# Nanobody design against a Selenomonadales cytotoxin

Target, a cytotoxin from Selenomonadales (possibly a single domain): MPKISRSDKFIKELRKLVGKGVLTIEQVEKFLRLIEENPRHPSLRIKKIQGTADIFEASVNMSVRVSFQYIKPDTVYLRNIGEHDMTLKRP

Starting nanobody, numbered sequentially along the chain: EVQLVESGGGLVQPGGSLRLSCVGSGRLERILFLGWYRQAPGQEPEFLARIILYFYPEYADSVKGRFTISRDLAKSTVYLQMDYLKPEDTAVYYCNAEFIRKNTEAWGQGTQVTVSS

Predicted starting complex, target first:
Amino acid sequence: MPKISRSDKFIKELRKLVGKGVLTIEQVEKFLRLIEENPRHPSLRIKKIQGTADIFEASVNMSVRVSFQYIKPDTVYLRNIGEHDMTLKRP
Amino acid sequence: EVQLVESGGGLVQPGGSLRLSCVGSGRLERILFLGWYRQAPGQEPEFLARIILYFYPEYADSVKGRFTISRDLAKSTVYLQMDYLKPEDTAVYYCNAEFIRKNTEAWGQGTQVTVSS
């Protein structure tokens, strides 16, 4: 199973989204479990972000997205979390 | 609110191992970080390890490779496996929770670990 790590920016953004009520900790936990155990789950809607070599986007809920990279040999690195248009602007 | 209860401390010889447990209760959904700190007499508290949700754990350099933090979300428990213990690991070990709201946290009561011949 992959190691899941994250930027400090990701944590700051996470706190903001939970504070705004658009994201719950349970939703983040479910997302992380899916990335670890079933990354092909259709709810993740993983796709490569256009204009980047190795940055991908996944869905946490209807409005919240995560940008991430695969780092060899075994790491998923979470870069940003935000409402949909925000992650595209800052992959 | 959140309560944290540590267990598993004790006396161990150099080179030995101990596993600390921290059982949480209360409103656990507000927790962002779970971690371990220690404090020896006359010293400042020292960060040891922390885990955020399912993210890969972070460790202080002084314990990397010897200590392992893990979490069992179903049991609301965090563990600290301590291997290759040295006399300088002697301290009171504390479980800590940081909440999603900034500058709010909970601490356990502490458990004594003594590494001596």

All structures and outcomes here are computed, with the effect of each replacement inferred from a model of the complex rather than measured.

## 1. L32F + Y54G

L32F + Y54G leaves predicted binding about unchanged, so the starting design remains the incumbent. In CDR1, leucine rests against target R15, while the larger phenylalanine also reaches L14 and I25. In CDR2, glycine gives up the tyrosine's packing against target L32 and R33. A gain and a loss may be cancelling out.

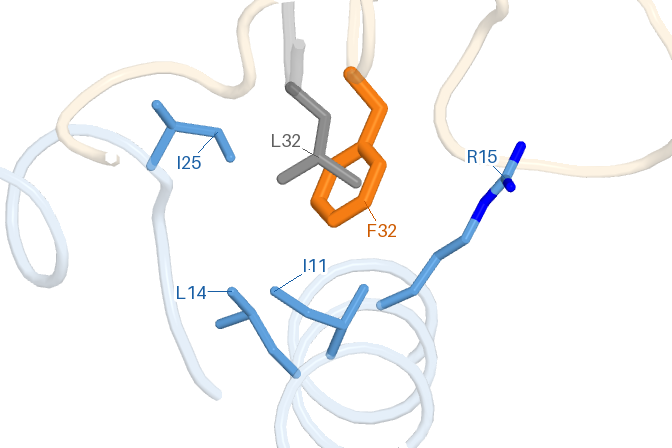
L32F beside target I11, L14, R15 and I25, with the old side chain gray, the new one orange and target residues blue. The close-ups each come from a single predicted structure, whose polar contacts are dashed; the text goes by what most predictions agree on, which may be fewer bonds.

## 2. I100E

I100E is predicted to destabilize the complex and is dropped. The CDR3 isoleucine lies against target V18 and I25, and its backbone hydrogen-bonds to target R15. The variant cannot be placed reliably, plausibly because a carboxylate suits that nonpolar patch poorly.

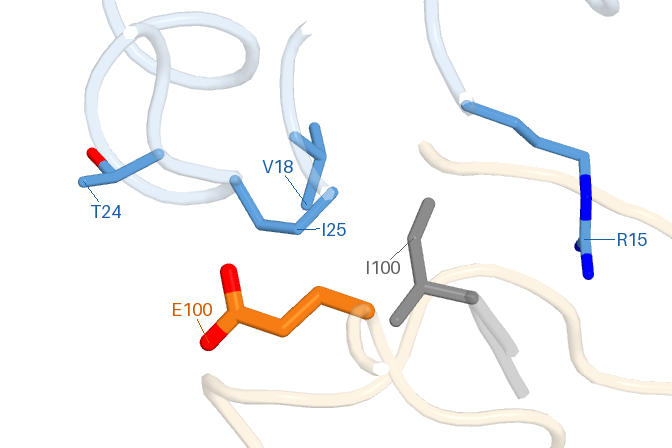
I100E with target R15, V18, T24 and I25.

## 3. L32K + I52V

L32K + I52V gives a poorer predicted binder, with an uncertain pose, and the incumbent stays. Lysine would put a positive charge beside target R15. Valine shortens a CDR2 side chain that only grazes target R6 and I11. Either could be responsible.

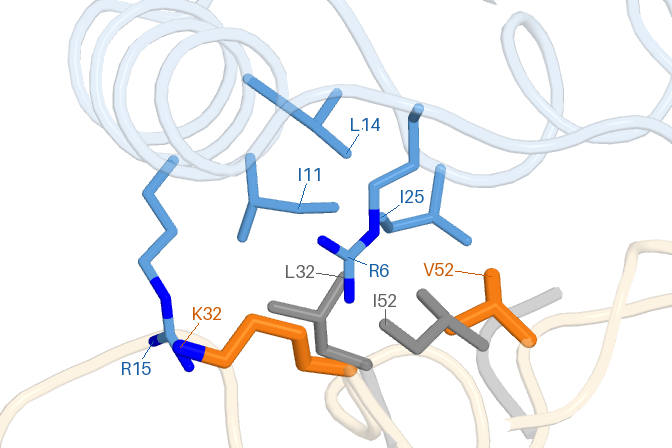
L32K + I52V laid onto the earlier pose, with target R6, I11, L14, R15 and I25.

## 4. E58Q + R101W

E58Q + R101W is predicted to destabilize the complex and is not kept. Binder E58 forms a salt bridge with target R6, which neutral glutamine cannot preserve. In CDR3, bulky tryptophan replaces an arginine that just brushes target R15. No dependable pose emerges, and the effects cannot be separated.

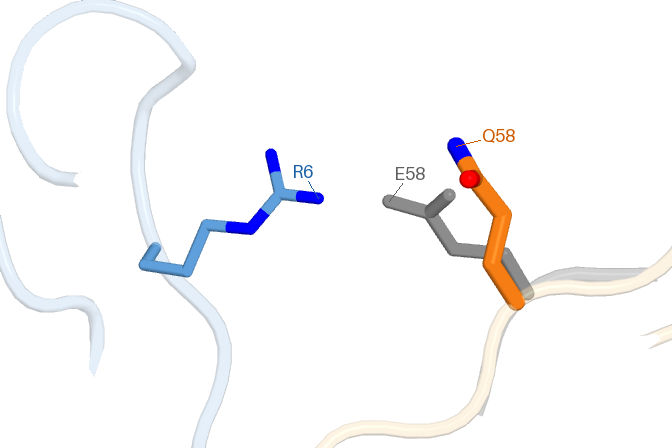
E58Q laid onto the earlier pose, with target R6.

## 5. I52F + I100V

I52F + I100V is predicted to stabilize the complex and becomes the incumbent. Phenylalanine presses against target R6 and I11, which isoleucine scarcely reached. Valine preserves the contacts with target V18 and I25 and the backbone hydrogen bond to R15.

The pose also shifts: binder F33 gains target R6, binder Y56 gains target I4 and L32, and binder L53 leaves target V28, E29 and L32. Fuller packing at position 52 may help, but neither replacement is tested alone.

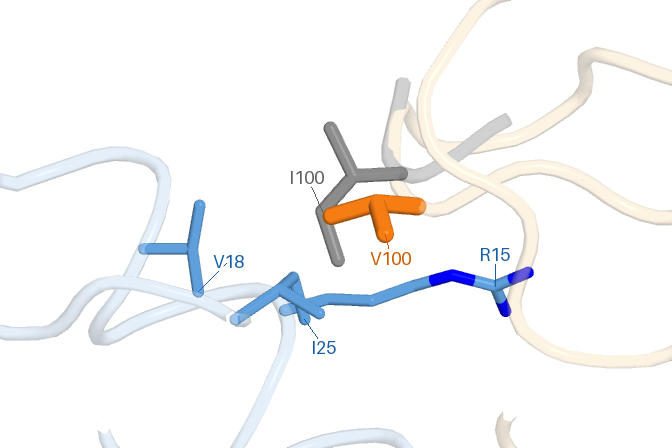
I100V with target R15, V18 and I25.

## 6. L32Q

L32Q yields a much poorer predicted binder and is discarded. Glutamine substitutes a polar amide for the leucine lying against target R15, and the model finds no trustworthy pose. This suggests that the position needs nonpolar surface, perhaps to cover the arginine's hydrocarbon stem.

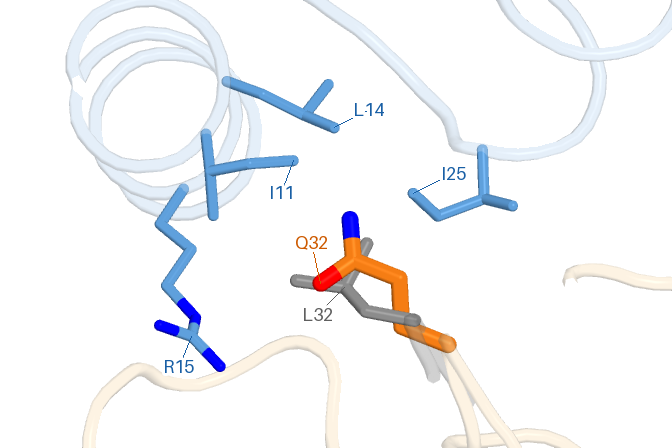
L32Q laid onto the earlier pose, with target I11, L14, R15 and I25.

## 7. F33E

F33E is predicted to destabilize the complex, so the incumbent stands. The CDR1 ring contacts target R6 and I11, whereas glutamate forms a salt bridge with R6 and loses I11. Binder E58 loses its own bridge to R6, and binder V100 its backbone hydrogen bond to target R15. The new ion pair seems merely to displace an existing one, at the cost of hydrophobic contact.

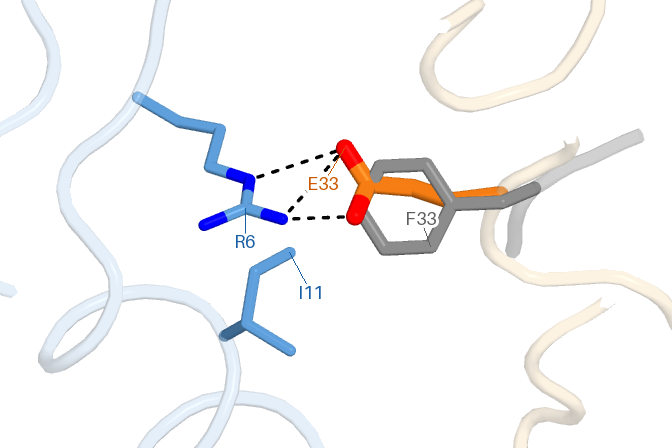
F33E with target R6 and I11.

## 8. L32V

L32V is predicted to destabilize the complex greatly and is set aside. Valine is nonpolar but shorter than leucine and branched nearer the backbone, so it may fail to reach target R15. The pose is unreliable, but hydrophobicity alone appears insufficient here.

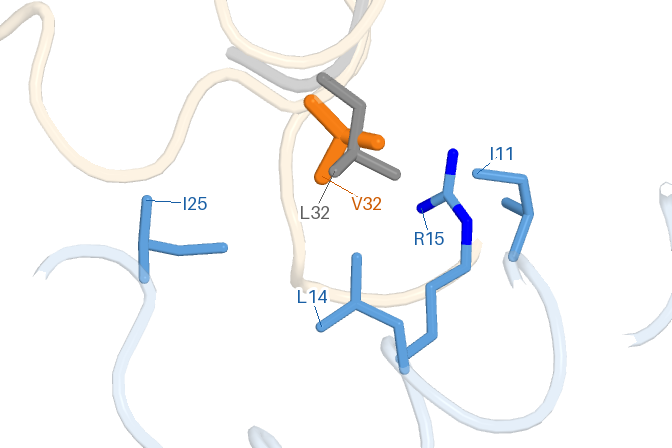
L32V with target I11, L14, R15 and I25.

## 9. L32E + K102R

With L32E + K102R, the nanobody is a far poorer predicted binder, and neither replacement is kept. Glutamate could in principle pair with target R15, but it removes the leucine's nonpolar contact. Arginine retains the charge of a CDR3 lysine that hardly meets R15. With no credible pose, the cause remains open, although L32Q points toward position 32.

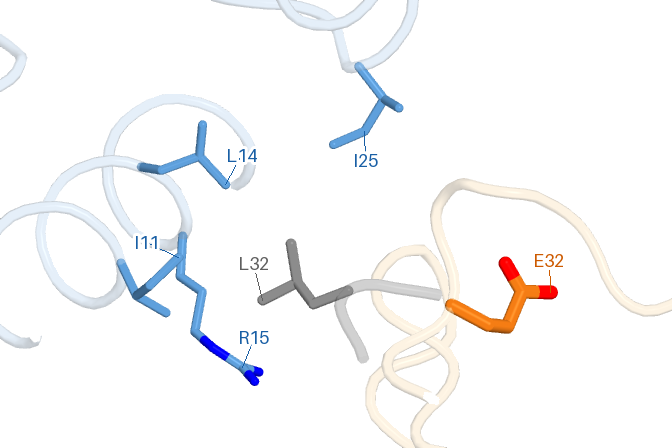
L32E with target I11, L14, R15 and I25.

## 10. R50L + E58I

R50L + E58I is predicted to destabilize the complex severely, and the incumbent holds. In CDR2, leucine removes a positive charge close to target R6, which might ease repulsion, but isoleucine removes the salt bridge to that same arginine. The variant has no settled pose, and the effect of R50L alone is unknown.

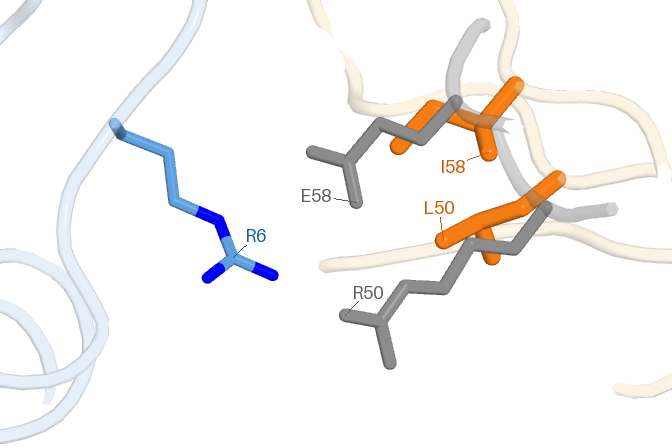
R50L + E58I with target R6.

## 11. L32D + F99S

L32D + F99S makes a much poorer predicted binder and is dropped. Aspartate puts a short, charged group where leucine meets target R15. Binder F99, in CDR3, hydrogen-bonds to R15 through its backbone, which serine could also do, though losing the ring might reshape the loop. The pose is too uncertain to apportion the loss.

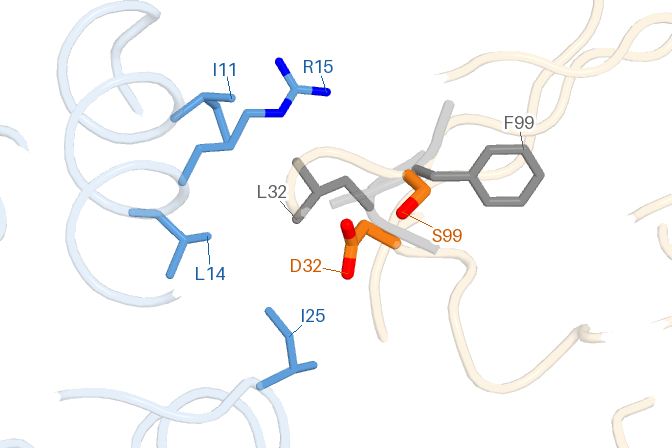
L32D + F99S laid onto the earlier pose, with target I11, L14, R15 and I25.

## 12. E58W

E58W is predicted to destabilize the complex sharply and is not carried forward. Tryptophan can stack against arginine, but it cannot reproduce the salt bridge to target R6, and no reliable pose results. Bulk may contribute, though lost charge is what this shares with the glutamine and isoleucine variants.

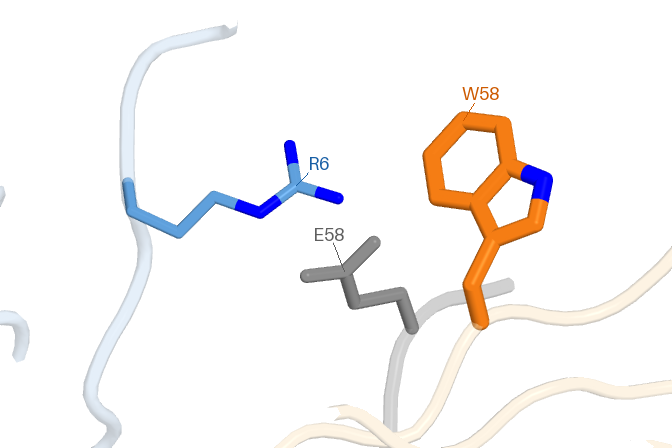
E58W with target R6.

## 13. R30V + E58Y

R30V + E58Y is a far poorer predicted binder, leaving the incumbent in place. Valine replaces a CDR1 arginine that only skims target I25 and E26, while tyrosine removes the charge paired with target R6. The model cannot place the variant with confidence. E58W makes position 58 the likelier cause, without clearing R30V.

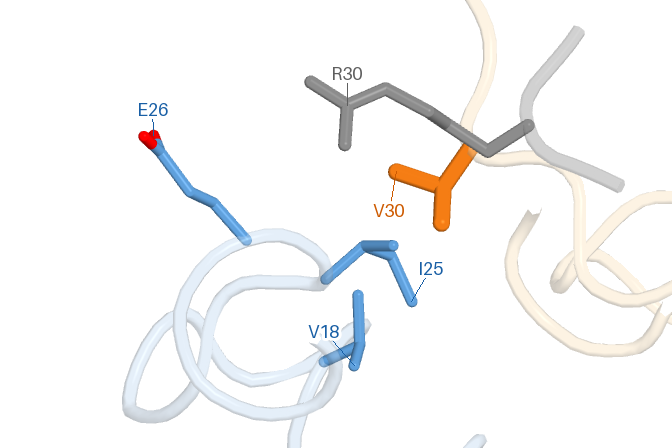
R30V with target V18, I25 and E26.

## 14. L34M + Y56F

L34M + Y56F is predicted to stabilize the complex greatly and takes over as the incumbent. Binder position 34 has no steady target contact before or after. In CDR2, Y56 contacts target I4, L32 and E36, hydrogen-bonding to E36. Phenylalanine keeps I4 and L32 but trades E36 for the strand residues S5 and R6.

The pose shifts, moving binder F52 from target R6 and I11 onto the helical residues L14, I25 and V28. Removing the hydroxyl may allow a more hydrophobic fit, but methionine could also act indirectly, so the credit belongs to the pair.

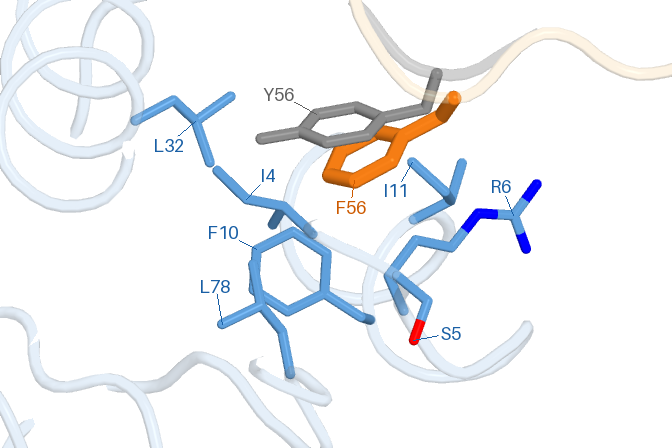
Y56F, with the old binder laid onto the new pose, beside target I4, S5, R6, F10, I11, L32 and L78.

## 15. L32F

L32F gives a better predicted binder and becomes the incumbent. The ring keeps the contact with target R15 and adds I11 and L14, while binder F56 gains target F10. Covering more of this helix probably explains the gain. Y54G may have masked that benefit in variant 1, although the binder's sequence and pose have since changed.

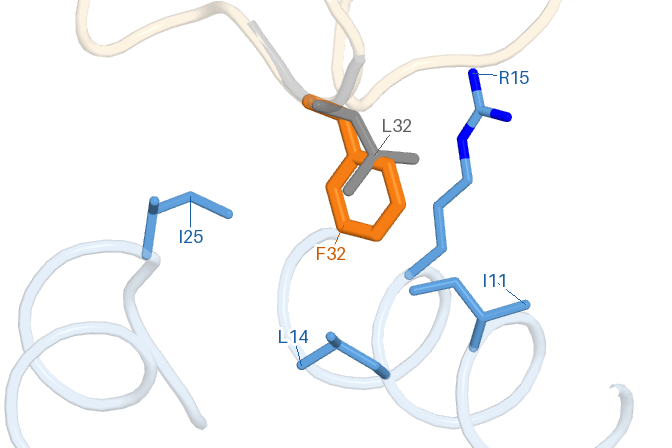
L32F with target I11, L14, R15 and I25.

## 16. L53W

L53W is predicted to destabilize the complex markedly and is discarded. Tryptophan meets the same target residues as the CDR2 leucine, I25 and E29. Elsewhere, target I11 loses binder F32 and gains binder F56. The larger ring may disturb the fit, but these contacts do not explain so large a loss.

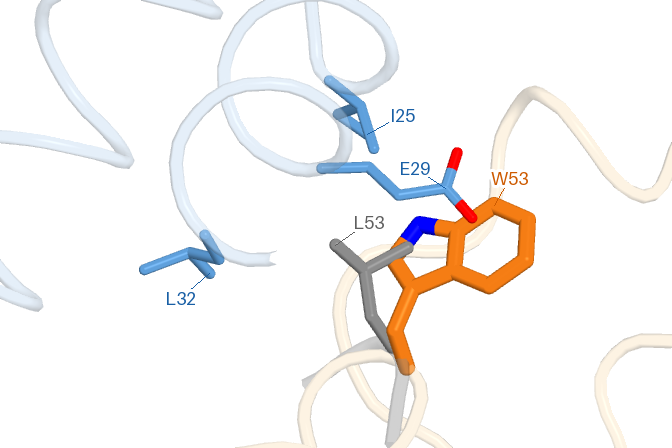
L53W with target I25, E29 and L32.

## 17. F52S

F52S produces a much poorer predicted binder, and the incumbent is retained. Phenylalanine here spans target I11, L14, I25 and V28, whereas serine only grazes I11. Binder Y54 also loses its hydrogen bond and packing with target E36. The small polar side chain probably leaves the hydrophobic surface between the helices unfilled.

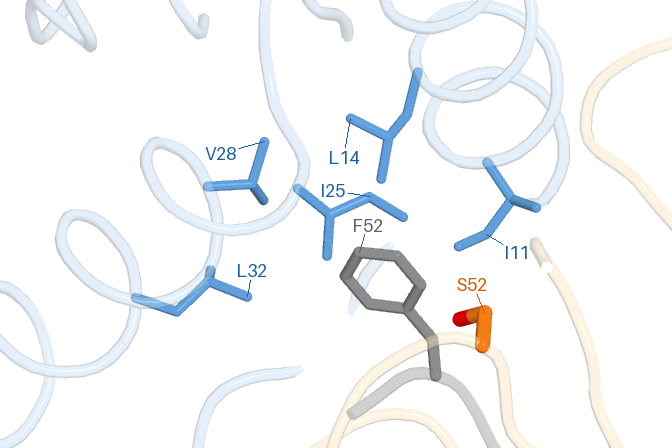
F52S with target I11, L14, I25, V28 and L32.

## What the predictions favor

The best design is variant 15, which carries L32F + L34M + I52F + Y56F + I100V and is a far better predicted binder than the start, with a confidently modelled interface.

Final sequence: EVQLVESGGGLVQPGGSLRLSCVGSGRLERIFFMGWYRQAPGQEPEFLARIFLYFFPEYADSVKGRFTISRDLAKSTVYLQMDYLKPEDTAVYYCNAEFVRKNTEAWGQGTQVTVSS

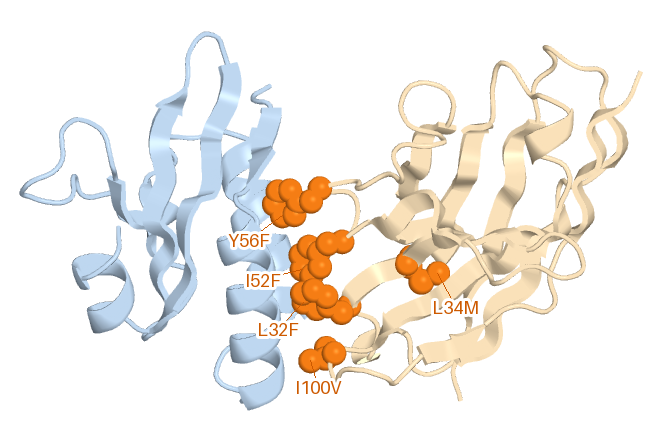
The whole final complex, with the target pale blue, the binder pale orange and side chains that differ from the start as orange spheres.

The predictions favor aromatic side chains over the target's hydrophobic face. Binder F52 covers target I11, L14, I25 and V28, while binder F32 and F33 converge on I11. Binder F55 and F56 meet the target's N-terminal strand and L32. Smaller nonpolar residues suit binder position 100, against target V18, and position 53, against I25 and E29.

Polar contacts surround this core. Binder E58 pairs with target R6, and binder Y54 hydrogen-bonds to target R33 and E36. Target R15 engages binder E98 and the backbone of F99 and V100.

The predictions argue against short or polar residues at binder positions 32 and 52, glutamate at 33 or 100, tryptophan at 53, and losing the negative charge at 58.